The starting design was a 121-residue nanobody that lay against its target, a bacterial plasmid stabilization system protein, with its CDR2 and CDR3 loops and part of its framework.

Target sequence: MPQLIWTPAALQDIQRLYRFLAEKDLNSAKRAVATIRHSVNILAHQPQVGRPVEEMDTEFREWPIDFGNSGYIALYHFDGHTAVLLAVRHQSEAGY

Starting nanobody: EVQLVESGGGLVQPGGSLTLSCAASGFTFSSYNMAWYRQAPGKKRELVAGILTSGGTYYADSVKGRFTISRDNAKNSVYLQMNSLRAEDTAVYYCAAFTIIIDDDNYEVYWGQGTLVTVSS

A model of the two together, with the target as the first chain:
Amino acid sequence: MPQLIWTPAALQDIQRLYRFLAEKDLNSAKRAVATIRHSVNILAHQPQVGRPVEEMDTEFREWPIDFGNSGYIALYHFDGHTAVLLAVRHQSEAGY
Amino acid sequence: EVQLVESGGGLVQPGGSLTLSCAASGFTFSSYNMAWYRQAPGKKRELVAGILTSGGTYYADSVKGRFTISRDNAKNSVYLQMNSLRAEDTAVYYCAAFTIIIDDDNYEVYWGQGTLVTVSS
């Protein structure tokens, strides 16, 4: 079974997103990180579920993650064999 | 102690070539995925290329076809061959080593100190 590989940038994104929420509500920050990690796990098993990114090569895909009234977007690369998680952002952020 | 030491940066003219090297010590090199990132002044650190323990590679769109990542497990080193360099490739280039086990929140990521590449007439 293919695994989802997390890159250093994606890990830093998770830490950034956690810190932002934890300043306001620590329990929400913990739930958000858990939700992101659980949601991207599908990419380990079904890496084709994400949408191609219009301004990037076809091997780049985005996976939306619902959380409360908003959500996050995961950017990953899939070459037909291995999925690599490149970045995670809040949907309100101006890109990666 | 873990160390990643980049070398090979310098000043090069547009269209030129450079080879960056990253020498690793203090961990089992063959068990780690390796990547190059770069950061230009005033910009966020961005992906350049990665090479997995399996040998699989991935590249940012902006460098695909011009840059090649490779590794030599016998020399504990990862390389970045940069061809057809452009002014927008000017940045500090960082070597990273990572192996990620999600189930227990144990993430191992190591960074080098960086090597400057300047592409200028």

Residues are numbered sequentially along each chain, not by an antibody scheme. Nothing here was measured: the structures were predicted, and every verdict on binding was computed from them.

The binder's Tyr37, Phe98, Val109 and Trp111 gathered around Pro8 on a target helix, while its Tyr107 reached the target's Leu11 and Arg37. Binder Leu47 and Tyr58 rested on the target's strands, and Leu52 on its loops. Framework residues Asp61 and Lys64 met an acidic target loop, where the lysine formed salt bridges with Asp57 and Glu59. This design was the first baseline for a series of binder substitutions.

Round 1 tried p.Asp105Leu in CDR3, where the aspartate only grazed the target's Arg37. The calculation had no real preference, and the baseline stayed. The leucine found no lasting partner, and binder Leu47 lost contact with target Leu86. In this setting, position 105 seemed to contribute little.

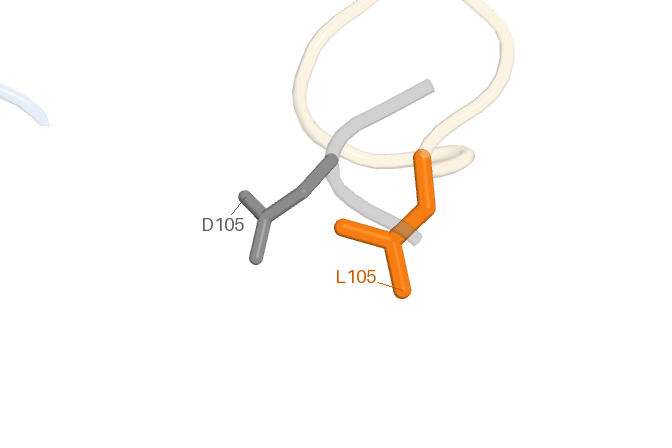
p.Asp105Leu, with the old binder laid onto the new pose, the old side chain gray and the new one orange; target residues, blue in other close-ups, are too distant to draw. Here and below, any dashes link polar atoms that lie close in one sampled model; the text counts only contacts that most of the models share.

Round 2 made p.Tyr58Asp in CDR2, replacing a ring that lay against the target's His77, Val84 and Leu86. It was strongly disfavored, and no reliable pose emerged. A short, charged side chain was probably a poor cover for this largely hydrophobic strand surface.

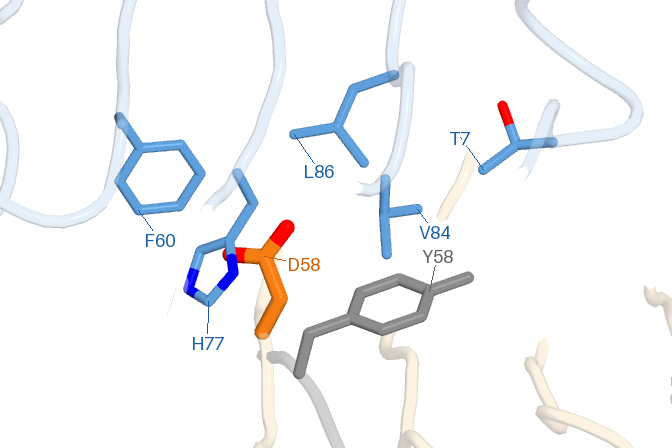
p.Tyr58Asp beside the target's Thr7, Phe60, His77, Val84 and Leu86.

In round 3, p.Asn33Ser shortened a CDR1 residue that just brushed the target's Ile5. The calculation disfavored it heavily and could not place the binder with confidence. So faint a contact does not explain so large an effect.

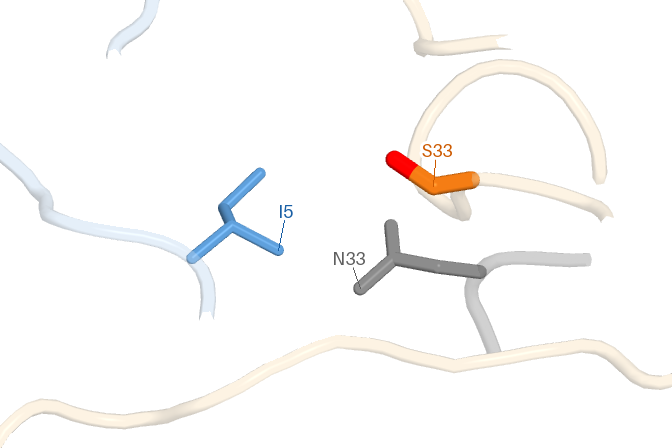
p.Asn33Ser near the target's Ile5.

Round 4 brought p.Leu52Met to CDR2, where the leucine sat against the target's Ile5 and Thr82. This substitution was disfavored by a wide margin, leaving the pose uncertain. Methionine is also hydrophobic, so the site may depend on leucine's shorter, branched shape.

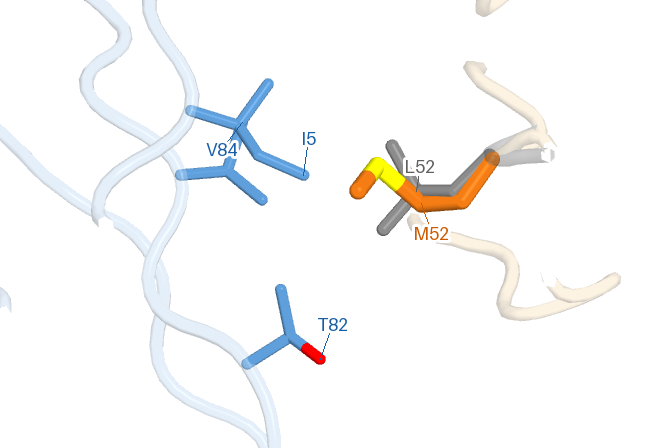
p.Leu52Met laid onto the earlier pose, with the target's Ile5, Thr82 and Val84.

Round 5 replaced the same leucine, next to target Ile5 and Thr82, through p.Leu52His. It was sharply disfavored by the calculation, and the complex had no dependable arrangement. Like flexible methionine, a flat, polar ring apparently could not reproduce leucine's fit.

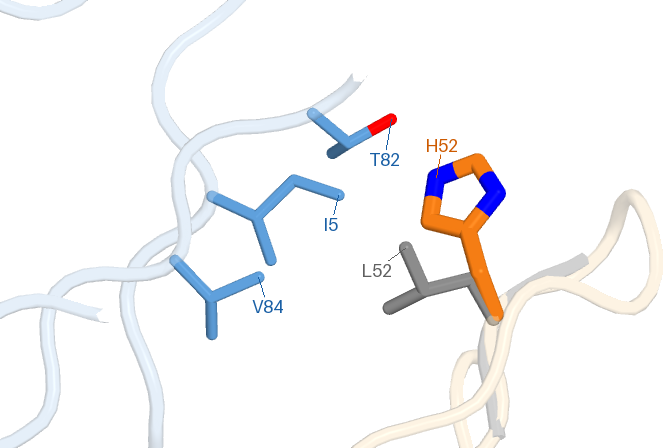
p.Leu52His laid onto the earlier pose, beside the target's Ile5, Thr82 and Val84.

Round 6 tried p.Gly56Arg at a CDR2 position with no consistent target contact. The calculation favored it, and it became the baseline. The arginine formed a salt bridge with the target's Asp79 and leaned on His81, although binder Leu47 came away from target Leu86. The likely gain was a long, positive side chain reaching an acidic loop residue that glycine could not.

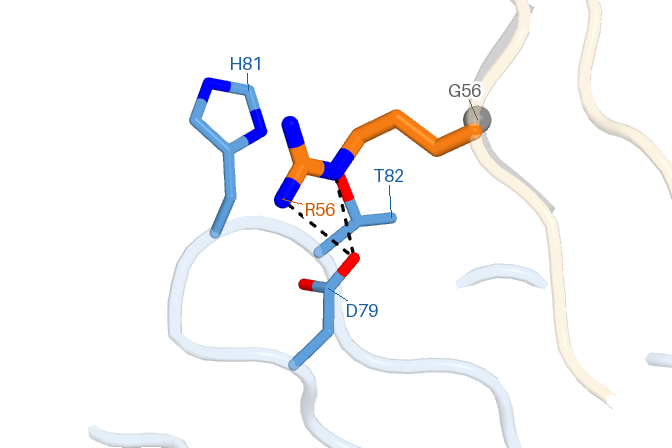
p.Gly56Arg with the target's Asp79, His81 and Thr82.

In round 7, p.Arg56Leu exchanged that partner of target Asp79 and His81 for a hydrophobic residue. The variant was strongly disfavored and had no trustworthy pose. Losing the salt bridge probably mattered, but cannot be the whole story, since the starting design had held a pose with glycine there.

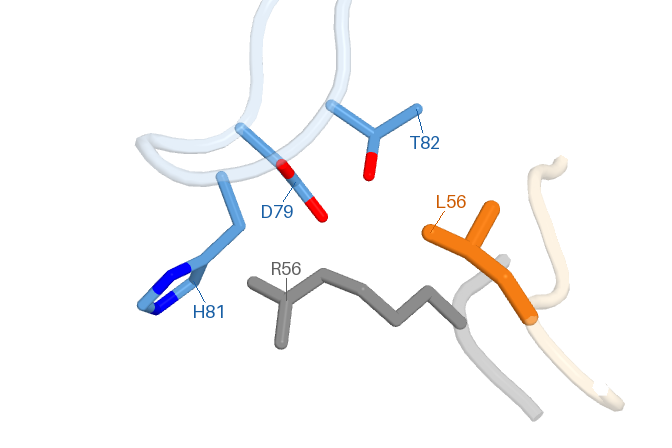
p.Arg56Leu with the target's Asp79, His81 and Thr82.

Round 8 made p.Asp105Ser. In the current baseline, this aspartate formed a salt bridge with the target's Arg37. The calculation disfavored the change by a large margin. Serine hardly reached Arg37 and had no charge to offer it. The contrast with round 1 may reflect context, as there had been no salt bridge to lose then.

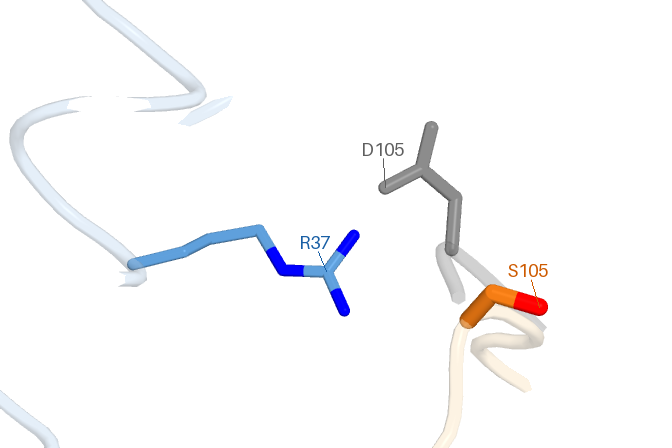
p.Asp105Ser near the target's Arg37.

Round 9 turned to p.Tyr107Ile in CDR3, where the tyrosine rested on the target's Leu11. It was heavily disfavored, and the binder's position became uncertain. Isoleucine is hydrophobic but lacks tyrosine's reach, flat ring and hydroxyl, any of which could have mattered.

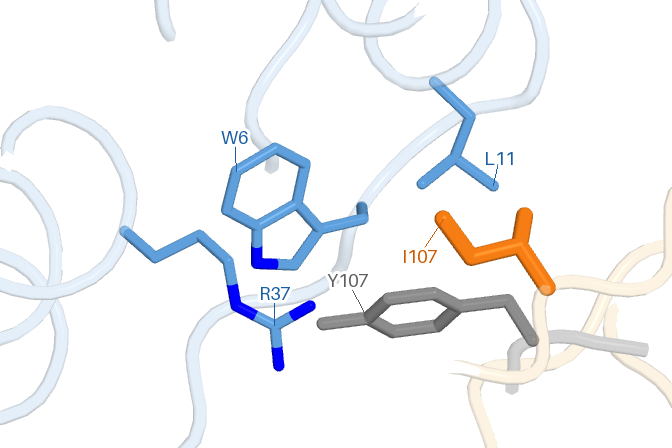
p.Tyr107Ile among the target's Trp6, Leu11 and Arg37.

In round 10, p.Val109Ile enlarged a CDR3 side chain that touched the target's Pro8. The calculation disfavored it. Isoleucine kept that contact and also reached target Leu11, so the contacts alone do not account for the result. The extra bulk may have crowded the packing around the helix.

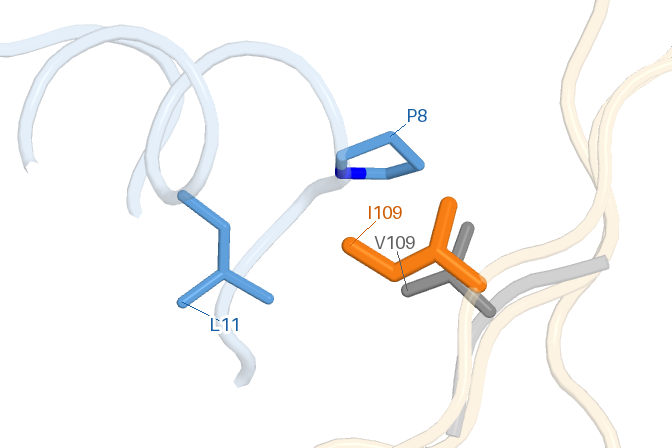
p.Val109Ile beside the target's Pro8 and Leu11.

Round 11 tried p.Asp104Ile, at a CDR3 aspartate that only skimmed the target's Arg37. This substitution was favored and joined Arg56 in the baseline. The isoleucine settled against target Trp6 and Arg37, and binder Tyr107 gained a hydrogen bond to the Trp6 backbone. An acid near an arginine looks sensible, but this position seemed better served by nonpolar packing, which arginine's long stem can also support.

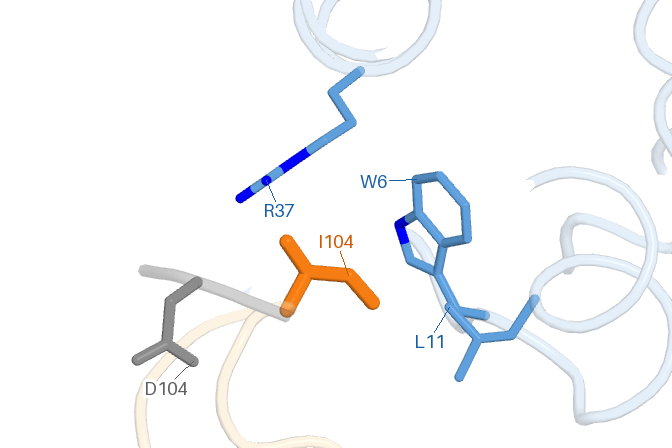
p.Asp104Ile, with the old binder laid onto the new pose and the target's Trp6, Leu11 and Arg37.

Round 12 trimmed that side chain with p.Ile104Val, where it had met target Trp6 and Arg37. The smaller residue was disfavored by the calculation. Valine touched target Leu11 instead, while binder Ile100 picked up target Ile5. Isoleucine's extra carbon probably helped it reach its original partners, and the replacement contacts did not appear to compensate.

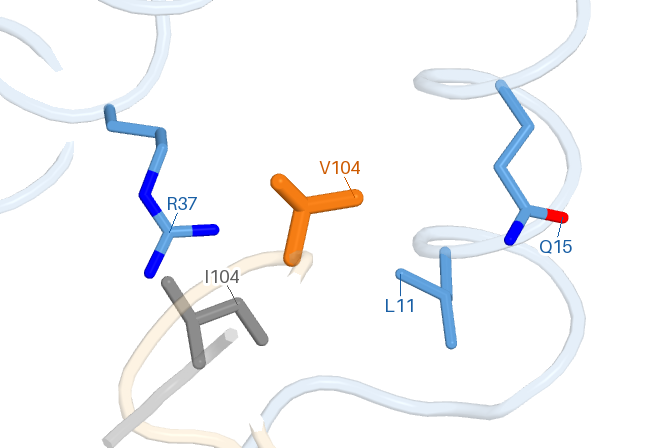
p.Ile104Val, with the old binder laid onto the new pose and the target's Leu11, Gln15 and Arg37.

Round 13 made p.Arg56Ser. The arginine was then salt-bridged to target Asp79, and both touched and hydrogen-bonded to His81. The calculation strongly disfavored the swap. Serine made only glancing contact with Asp79, suggesting that polarity was no substitute for length and positive charge.

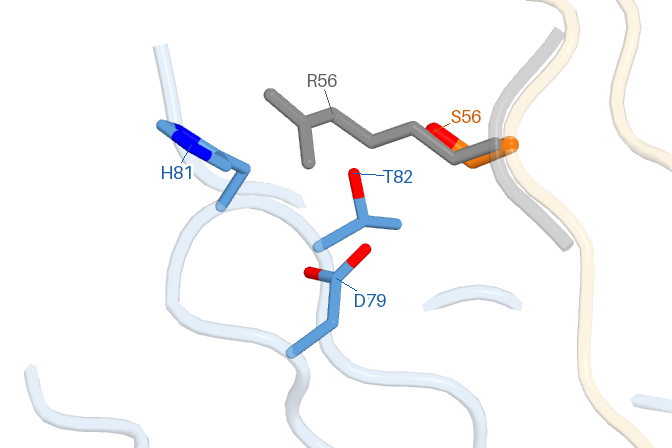
p.Arg56Ser facing the target's Asp79, His81 and Thr82.

In round 14, p.Ile100Gly removed a CDR3 side chain that scarcely met the target's Trp6. The calculation favored this variant, which became the baseline. Gly100 formed a backbone-to-backbone hydrogen bond with Trp6. Binder Ile101 and Asp61 gained packing against target Gln3 and Asp57, respectively, while binder Tyr37 lost target Pro8. Glycine's small size and flexibility probably let the two main chains draw together.

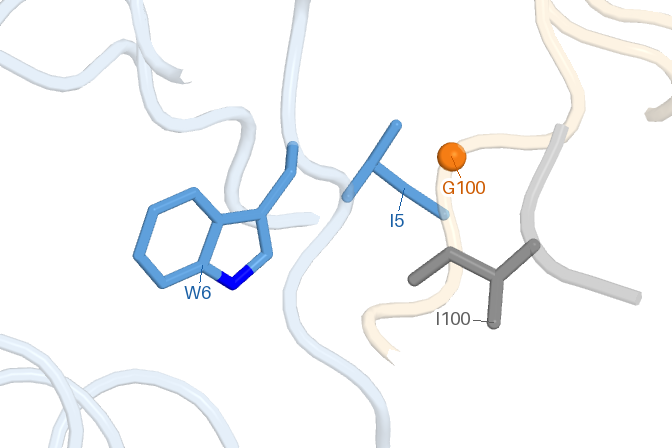
p.Ile100Gly, with the old binder laid onto the new pose and the target's Ile5 and Trp6.

Round 15 moved next door with p.Ile101Thr, where the isoleucine lay against the target's Gln3. It was neither favored nor disfavored, so isoleucine stayed. Threonine just brushed target Trp6, which suggests that the Gln3 contact was worth little.

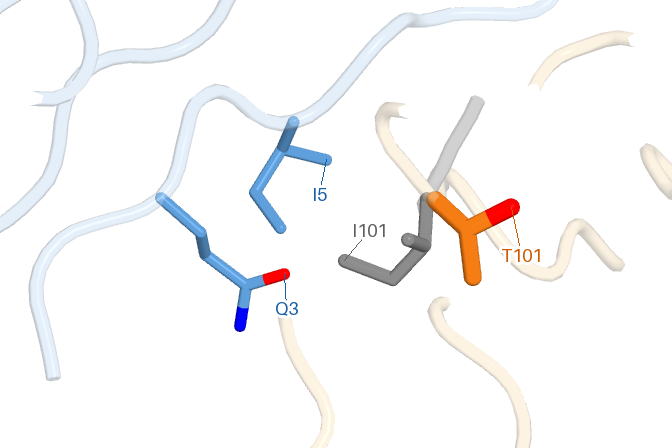
p.Ile101Thr near the target's Gln3 and Ile5.

Round 16 applied p.Arg56Leu to the updated baseline, in which the arginine still paired with target Asp79 and touched His81. It was disfavored, though less severely than in round 7. Leucine rested against Asp79 but could not form a salt bridge. The revised CDR3 may have helped hold the binder in place without it.

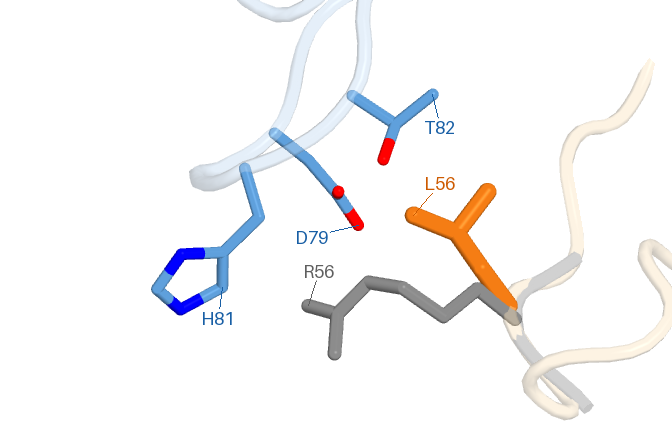
p.Arg56Leu alongside the target's Asp79, His81 and Thr82.

Round 17 tried p.Phe98Met in CDR3, whose ring lay along the target's Trp6, Thr7 and Pro8. The calculation disfavored it sharply. Methionine kept those neighbors and added target Leu11, but binder Gly100 and Tyr107 lost their hydrogen bonds to the Trp6 backbone, and Tyr107 its packing against that residue. The rigid ring probably braced the loop so that other residues could make their contacts.

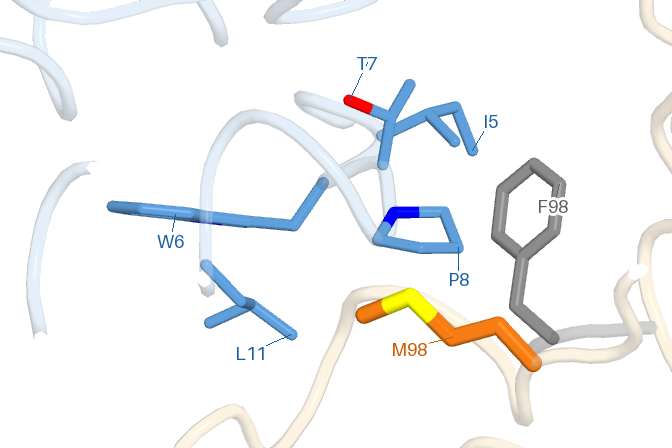
p.Phe98Met among the target's Ile5, Trp6, Thr7, Pro8 and Leu11.

The best design of the series carried p.Gly56Arg, p.Ile100Gly and p.Asp104Ile. The calculation strongly favored it over the start, and its interface was predicted with confidence.

Final nanobody: EVQLVESGGGLVQPGGSLTLSCAASGFTFSSYNMAWYRQAPGKKRELVAGILTSGRTYYADSVKGRFTISRDNAKNSVYLQMNSLRAEDTAVYYCAAFTGIIDIDNYEVYWGQGTLVTVSS

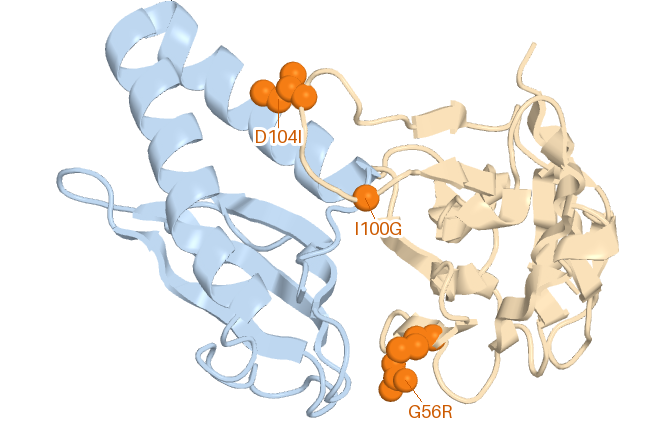
The whole final complex, with the target pale blue, the binder pale orange and the side chains that differ from the start as orange spheres.

Against this target, the predictions favored a CDR3 fitted closely to the stretch from Trp6 to Leu11. On the binder, that meant an aromatic Phe98, a Gly100 free to pair its backbone with the target's, and a Tyr107 able both to pack and to hydrogen-bond. A compact Val109 suited target Pro8, while a hydrophobic Ile104 and an acidic Asp105 were preferred near target Arg37.

In CDR2, the predictions favored branched Leu52 and aromatic Tyr58 over the surface around target Val84, and a long, positive Arg56 for target Asp79. The binder's framework added Tyr37 and Trp111 at the helix and Asp61 and Lys64 at the acidic loop, though none of these was varied. Position 101 tolerated threonine.

The changes to avoid, by the same predictions, were removing the binder's rings at 58, 98 or 107, giving up the charge at 56, and putting serine at 33 or 105. Even mild hydrophobic swaps at 52, 104 and 109 were disfavored, so side-chain shape appeared to matter there as well as chemical class.